Designing a minibinder against a Microbacterium DivIVA domain protein

The target was a DivIVA domain-containing protein from Microbacterium, and the sequence used may represent a single domain of it.

Target sequence: MRSGDIRLKQFGEGPTGLFRFFSERFQADEVDEFLEQCARSLEAGERGFANAPLRGDDIVVKQFRYTRVGRGYDPDEVDDYLDEIVVALREYEMPTEAAEA

The site included an acidic helical face (D76, D79, D80 and D83) with R90 farther along, a short helical stretch bearing D57, V60 and V61, and loops containing K62, Q63 and several aromatic residues. The binder was a helical protein of 94 residues.

Starting design: SKELERLLKELKEALDELIEFAEEHPDDEDLIEAVGFIIRLLRRAPKMDARTAEVLGNKIKEVLNKIAEEFPEIKGLIERIKRLVDKVVEVVAQ

Folding the sequences together gives this model.
């Protein structure tokens, strides 16, 4: 996965109306803002920069606010996509003991 | 696996007790944070890789340690949750 893919990612919105009583959704604006940080971090890795804003572990412990009103994303879809980003970022975070040269 | 399903059921029951306590302290950020992370572990554990499970498990225990200091009256519940989290992480790492 590449940084440009993150910027194009679209999620399903949560159900409105009757289904809002049975589901919780991540607040879309917060997810969108965090995904931009993910994209910048992956871009840094792609360019060989050492100072990505986020490491993979930062994504693992990121909490989003839930919402039942306004724009919201399906938590499982968001978490599935973040798992892909974690794997991609970790490839750039490999130990440097073999890469010193 | 059946072992993971059993552990997740036990963790869900302990989480329900923690949520009841957290409702008495609705503005406590540590309680809110711990509940949120435990919910994520319950939801994601069946498809989580070992490193991710370890990172999330360690974060959960870090927050739970703060809660035990803040609320000694639920220290027993906190220790039960920590053991269940460790077991879930161990099973995921297999």

All complexes described here were modeled, and all binding outcomes are predictions from those models, not measurements.

At the start, the binder's second helix set R43, R44 and K47 against the target's aspartates, while its third helix lay over target D57, V60 and V61. Each variant was built from, and compared with, the best design so far, called the current lead. Substitutions always refer to the binder.

The first variant combined G36Y, in the second helix, with I67V, in the third, and was expected to enhance affinity. Binder G36 had only grazed target Q63. The tyrosine rested against target F26, Q63 and Y66 and hydrogen-bonded to the backbone of K62, whereas position 67 had no lasting contact before or after. An aromatic ring filling space beside other aromatics is the likelier explanation, although the substitutions were not tested separately. Both were carried forward.

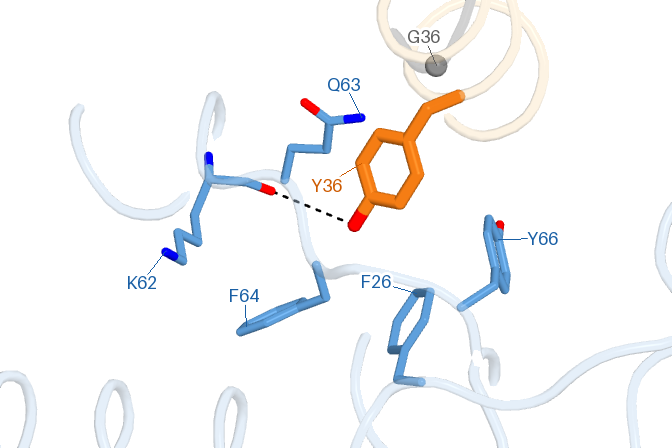
G36Y near target F26, K62, Q63, F64 and Y66, with the old side chain in gray, the new one in orange and target residues in blue. Only one of the repeated predictions is pictured each time, with dashes for its possible hydrogen bonds; the description keeps to bonds found in a majority of the models.

M48Y, in the loop after the second helix, was predicted to be helpful. The methionine had made no consistent contact, and the tyrosine only brushed target D83. Meanwhile, binder Y36 lost its hydrogen bond to the target K62 backbone. These contacts do not explain the gain, but the variant became the current lead.

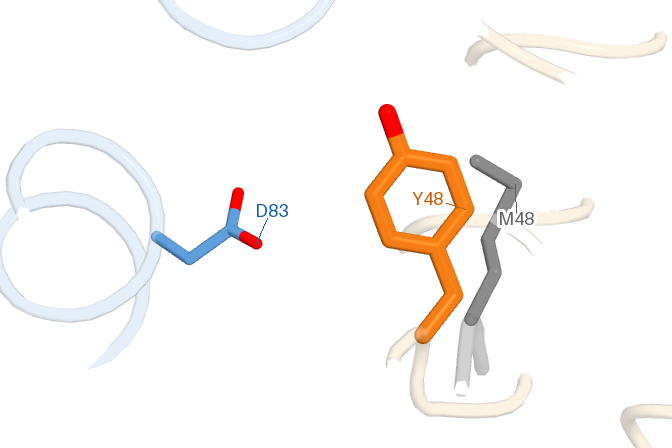
M48Y beside target D83.

R40E, in the second helix, was expected to reduce affinity sharply. In the current lead, the arginine hydrogen-bonded to the backbone of target V60 and K62 and formed a salt bridge with D79. Glutamate lost these interactions and put a negative charge near D79. Binder Y36 also lost a hydrogen bond it had by then formed to the target F64 backbone. Backbone carbonyls and aspartates both favor a positive hydrogen-bond donor, so the charge reversal probably removed attraction and added repulsion together.

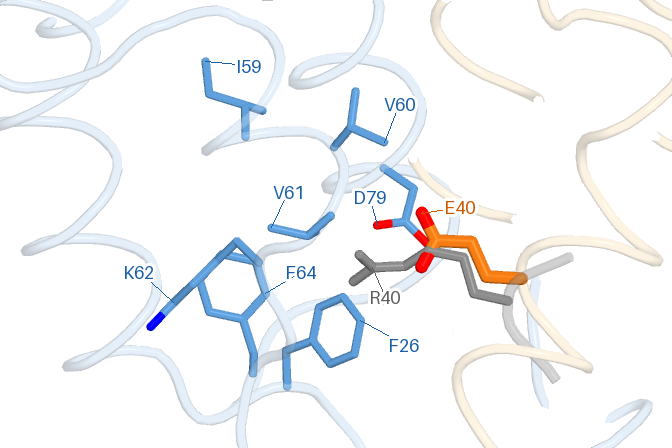
R40E among target V60, K62, D79 and their neighbors.

At the same position, R40K was expected to enhance affinity. Lysine kept the salt bridge with target D79 and the hydrogen bond to the V60 backbone, though not the one to K62. Together with the glutamate result, this suggested a need for positive charge here. Why lysine outdid arginine is not evident from the contacts. R40K joined G36Y, M48Y and I67V in the current lead.

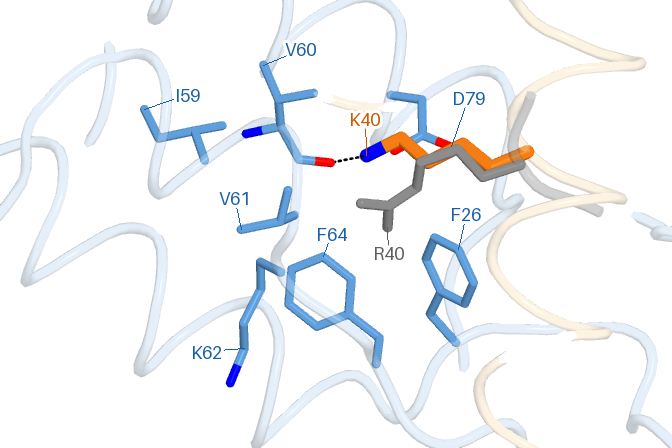
R40K among target V60, K62, D79 and their neighbors.

E33L, also in the second helix, was predicted to be harmless but no improvement, and was not kept. Leucine lay against target Q63 as glutamate had, suggesting that this contact did not need a charge. Binder F37 lost its packing against target K62 and Q63, and binder I39 its contact with target F22, at no apparent cost.

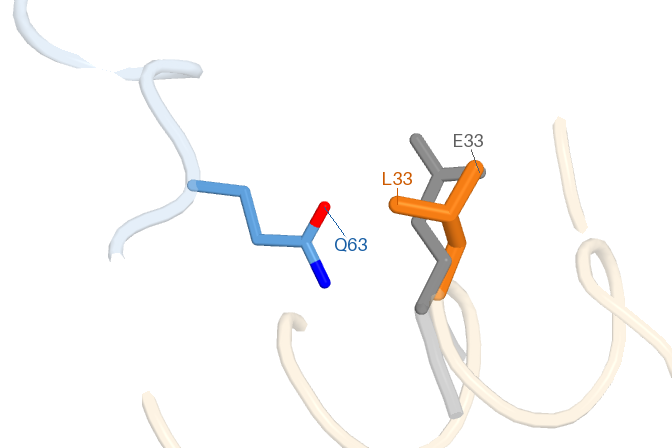
E33L next to target Q63.

Pairing E23W in the first helix with F37E in the second was predicted to be very harmful. Binder E23 had been at the fringe of target R20, and tryptophan found no stable partner. Binder F37 had covered target V61, K62 and Q63, whereas glutamate scarcely reached V61 and Q63, and the bond from binder Y36 to the target F64 backbone disappeared. Trading a broad nonpolar ring for a charge plausibly did the damage, but a contribution from E23W cannot be excluded.

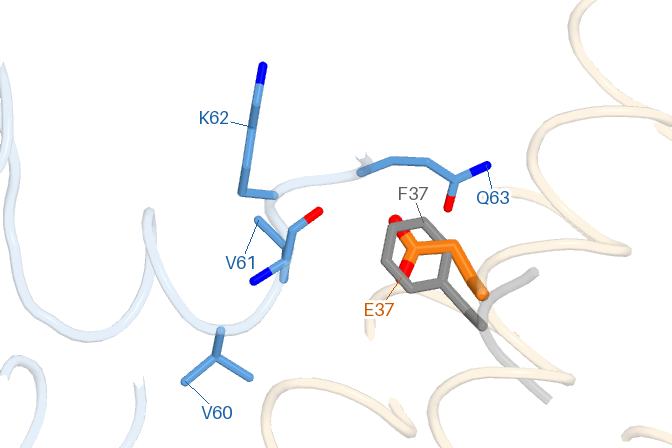
F37E facing target V60, V61, K62 and Q63.

With L56H, in the third helix, predicted affinity stayed about the same. Both side chains made only glancing contact with target V60, so there was probably little to gain or lose. The binder I39 contact with target F22 dropped out again, and the current lead stood.

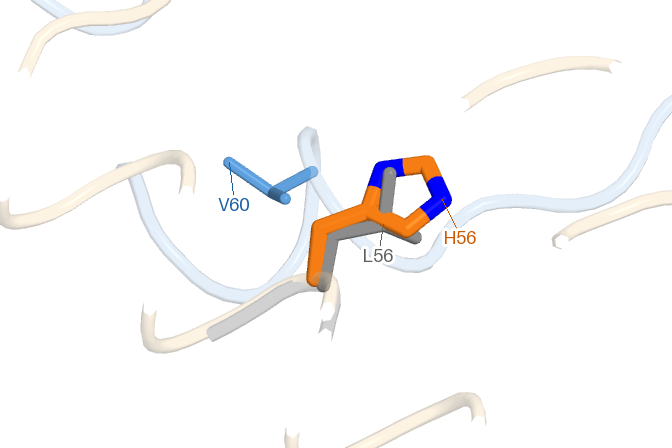
L56H near target V60.

R51S, in the third helix, was likewise predicted to be harmless, without displacing the current lead. The arginine had formed salt bridges with target D57 and E93 and leaned on R90, but it also sat close to the positive charges of target R55 and R90. Serine replaced all this with a hydrogen bond to R90. Attraction and repulsion may have roughly canceled for the arginine.

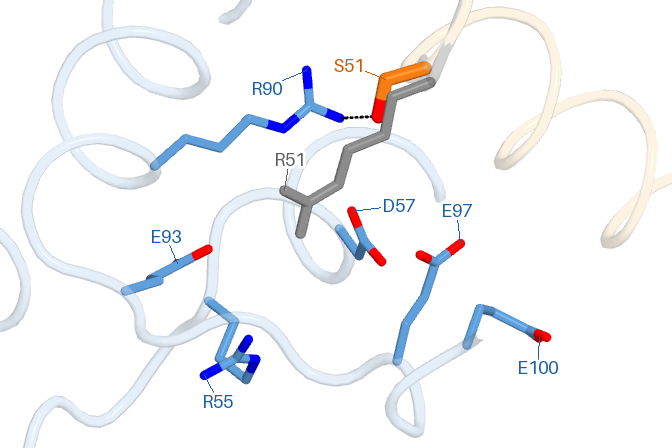
R51S with target R55, D57, R90 and E93 among the surrounding residues.

The loop substitutions Y48V and D49S together were expected to reduce affinity. Valine, like tyrosine, only skimmed target D83. Binder D49 had formed a salt bridge with target R90, which serine hardly reached. Losing that charge pair is a reasonable explanation, but position 48 had already mattered without much contact, so either substitution could have been responsible.

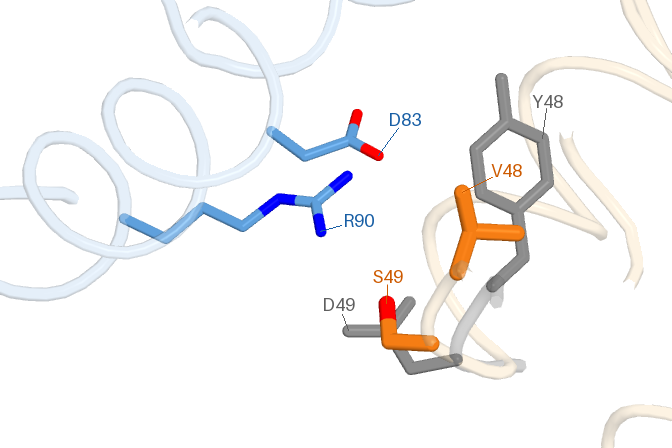
Y48V and D49S near target D83 and R90.

Combining I19V in the first helix with I39R in the second had a neutral predicted effect, and neither was retained. Binder I19 had nestled against target F19 and F21, a contact the shorter valine lost. At position 39, packing against target F22 gave way to a salt bridge with target E24. Either the new charge pair offset the losses, or this phenylalanine-rich loop contributed little.

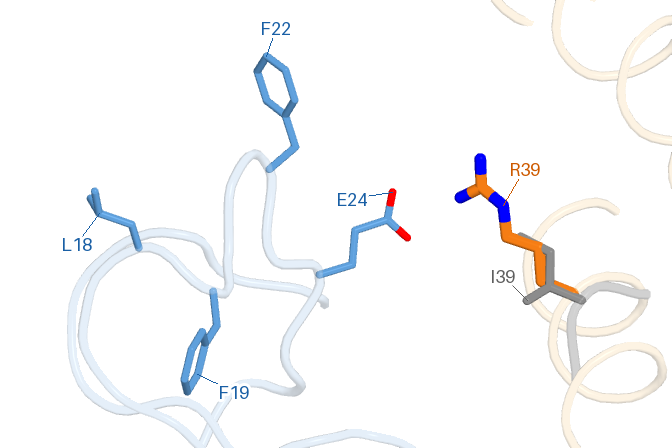
I39R near target L18, F19, F22 and E24.

Y36L with R43Y, both in the second helix, was predicted to be harmful. Leucine still touched target Q63 and Y66 but gave up the tyrosine's contacts with F26 and F64, including the backbone hydrogen bond. At position 43, salt bridges with target D76 and D79 became packing against D76 and a hydrogen bond to D79. A smaller side chain in the aromatic patch and a lost charge on the acidic face could each have been costly.

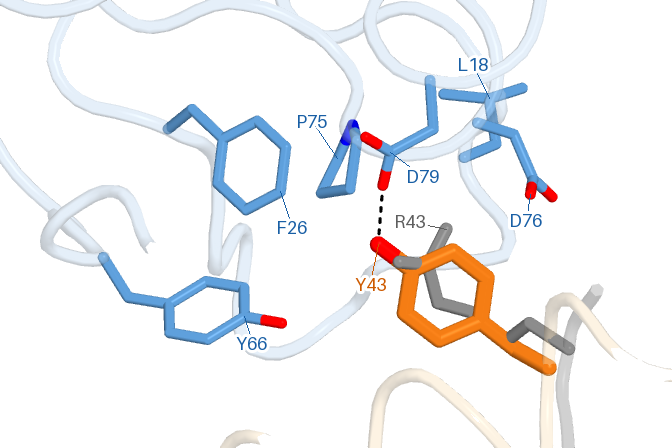
R43Y with target D76, D79 and nearby residues.

E33L returned alongside L15T, in the first helix, and the pair was expected to leave affinity essentially unchanged. Position 15 stayed clear of the target with either residue. Binder L33 again lay against target Q63, and binder F37 again slipped off K62 and Q63. This echoed the result for E33L alone, and the current lead remained.

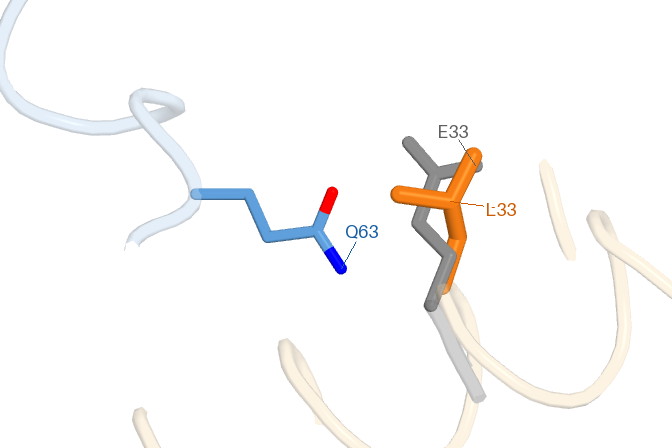
E33L beside target Q63.

V35F, in the second helix, was predicted to be harmless and was not adopted. Valine had touched target F21, but the larger phenylalanine made no persistent contact. Binder I39 also left target F22, while binder Y36 gained a hydrogen bond to the target K62 backbone. This added to the impression that contacts with F21 and F22 were dispensable.

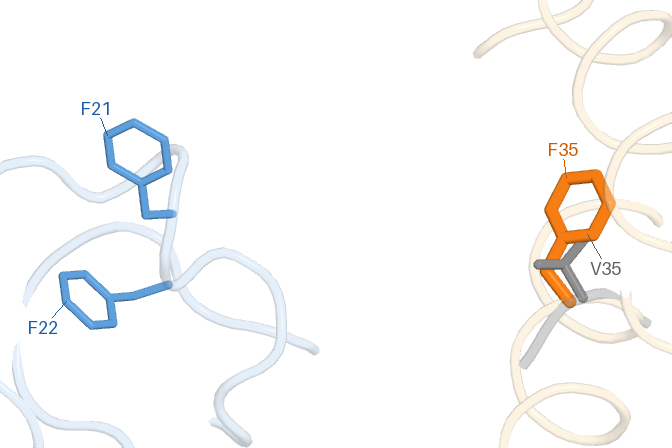
V35F near target F21 and F22.

A large reduction in affinity was expected from T52W, in the third helix. Threonine had rested on target V60 and hydrogen-bonded to R90. Tryptophan spread across target V60, D83, V86 and R90 but lost that bond. The bulky ring may have crowded a spot suited to a small polar residue, a reminder that touching more of the target need not help.

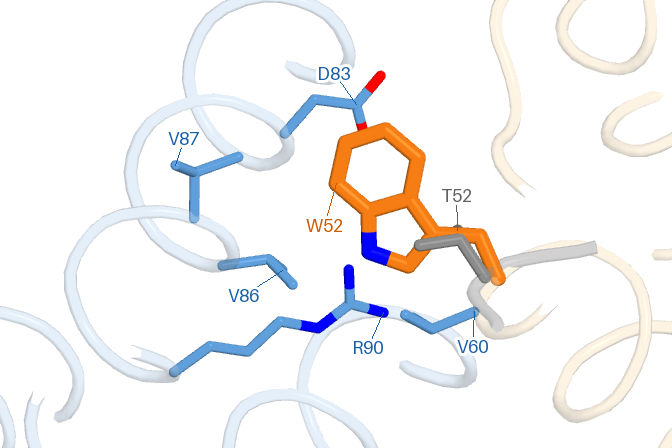
T52W among target V60, D83, V86, V87 and R90.

Y36F in the second helix, together with V55T in the third, made little predicted difference and was not carried forward. Phenylalanine retained packing only with target Y66 and lost the hydrogen bond to the F64 backbone. Threonine preserved valine's packing on target D57 and V60 and added a hydrogen bond to D57. Elsewhere, binder E33 and K40 gained backbone hydrogen bonds with the target, and binder R51 lost its salt bridge to target D57. Gains may have balanced losses, or the tyrosine hydroxyl may have been optional.

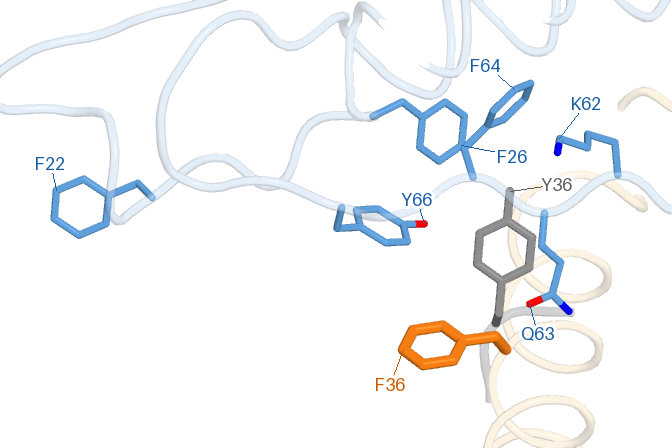
Y36F with target F22, F26, K62, Q63, F64 and Y66.

When Y36F was paired with R44K, also in the second helix, the variant was predicted to be harmful. This time phenylalanine lay against target F26, Q63 and Y66, still without contacting F64. Lysine kept the arginine's salt bridges to target D80 and D83 but lost its packing on D80 and its hydrogen bond to the D79 backbone. Binder K47 also lost its salt bridge with target D80. Since Y36F had been tolerated with V55T, suspicion fell on R44K, though it was never tested alone. Arginine's broad guanidinium group may suit this aspartate cluster better.

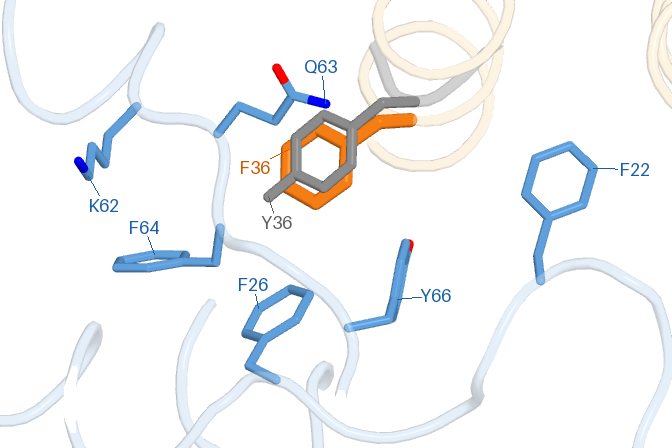
Y36F near target F26, Q63, Y66 and their neighbors.

R51N was predicted to be neither helpful nor harmful. Asparagine stayed against target R90 while shedding both the salt bridges to D57 and E93 and the repulsion from R55 and R90, consistent with the balance inferred for serine.

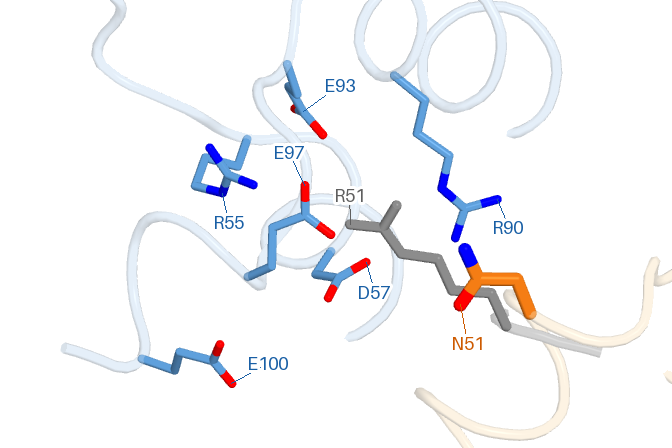
R51N near target R55, D57, R90 and E93.

For R51Q, too, expected affinity was about the same. Glutamine touched target R90 without any of the arginine's charge interactions. Neutral polar residues of different lengths thus all appeared acceptable here, and the current lead kept its arginine.

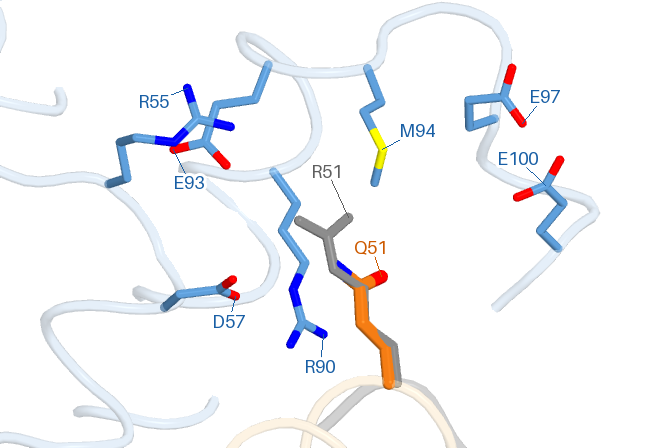
R51Q near target R55, D57, R90 and E93.

The best design overall was the lead established by R40K, carrying G36Y, R40K, M48Y and I67V. It was expected to bind far more strongly than the starting design, and its interface was modeled with confidence.

Final design: SKELERLLKELKEALDELIEFAEEHPDDEDLIEAVYFIIKLLRRAPKYDARTAEVLGNKIKEVLNKVAEEFPEIKGLIERIKRLVDKVVEVVAQ

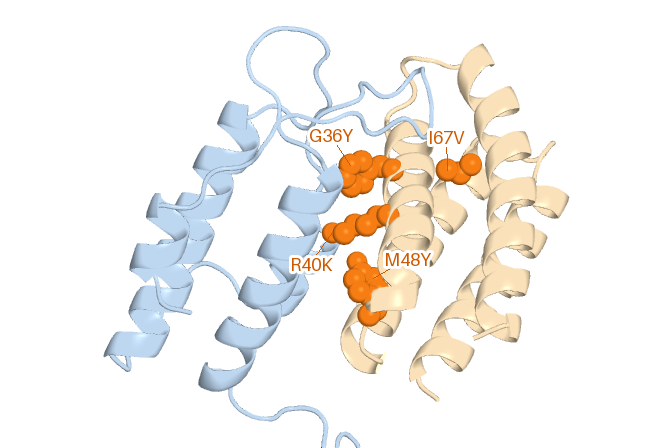
The final complex, with the target in pale blue, the binder in pale orange and side chains that differ from the start as orange spheres.

For this target, the predictions favor a binder whose second helix presents positive charge to the acidic face and aromatic rings to the neighboring surface. The clearest preference was for lysine at binder position 40, between the target V60 backbone and D79. Paired substitutions also supported arginines at 43 and 44 against the target aspartates, an aromatic at 36 against target F26, Q63 and Y66, and phenylalanine at 37 over target V61 to Q63. Toward target D83 and R90, the models favored binder Y48, for unclear reasons, probably D49, and the small polar T52.

Binder positions 33, 35, 51 and 56 tolerated the substitutions tried, and contacts with the target's F19 to F22 loop seemed optional. The predictions argue most strongly against negative charge at binder position 40, a bulky ring at 52 and, with less certainty about the cause, an acidic replacement for F37.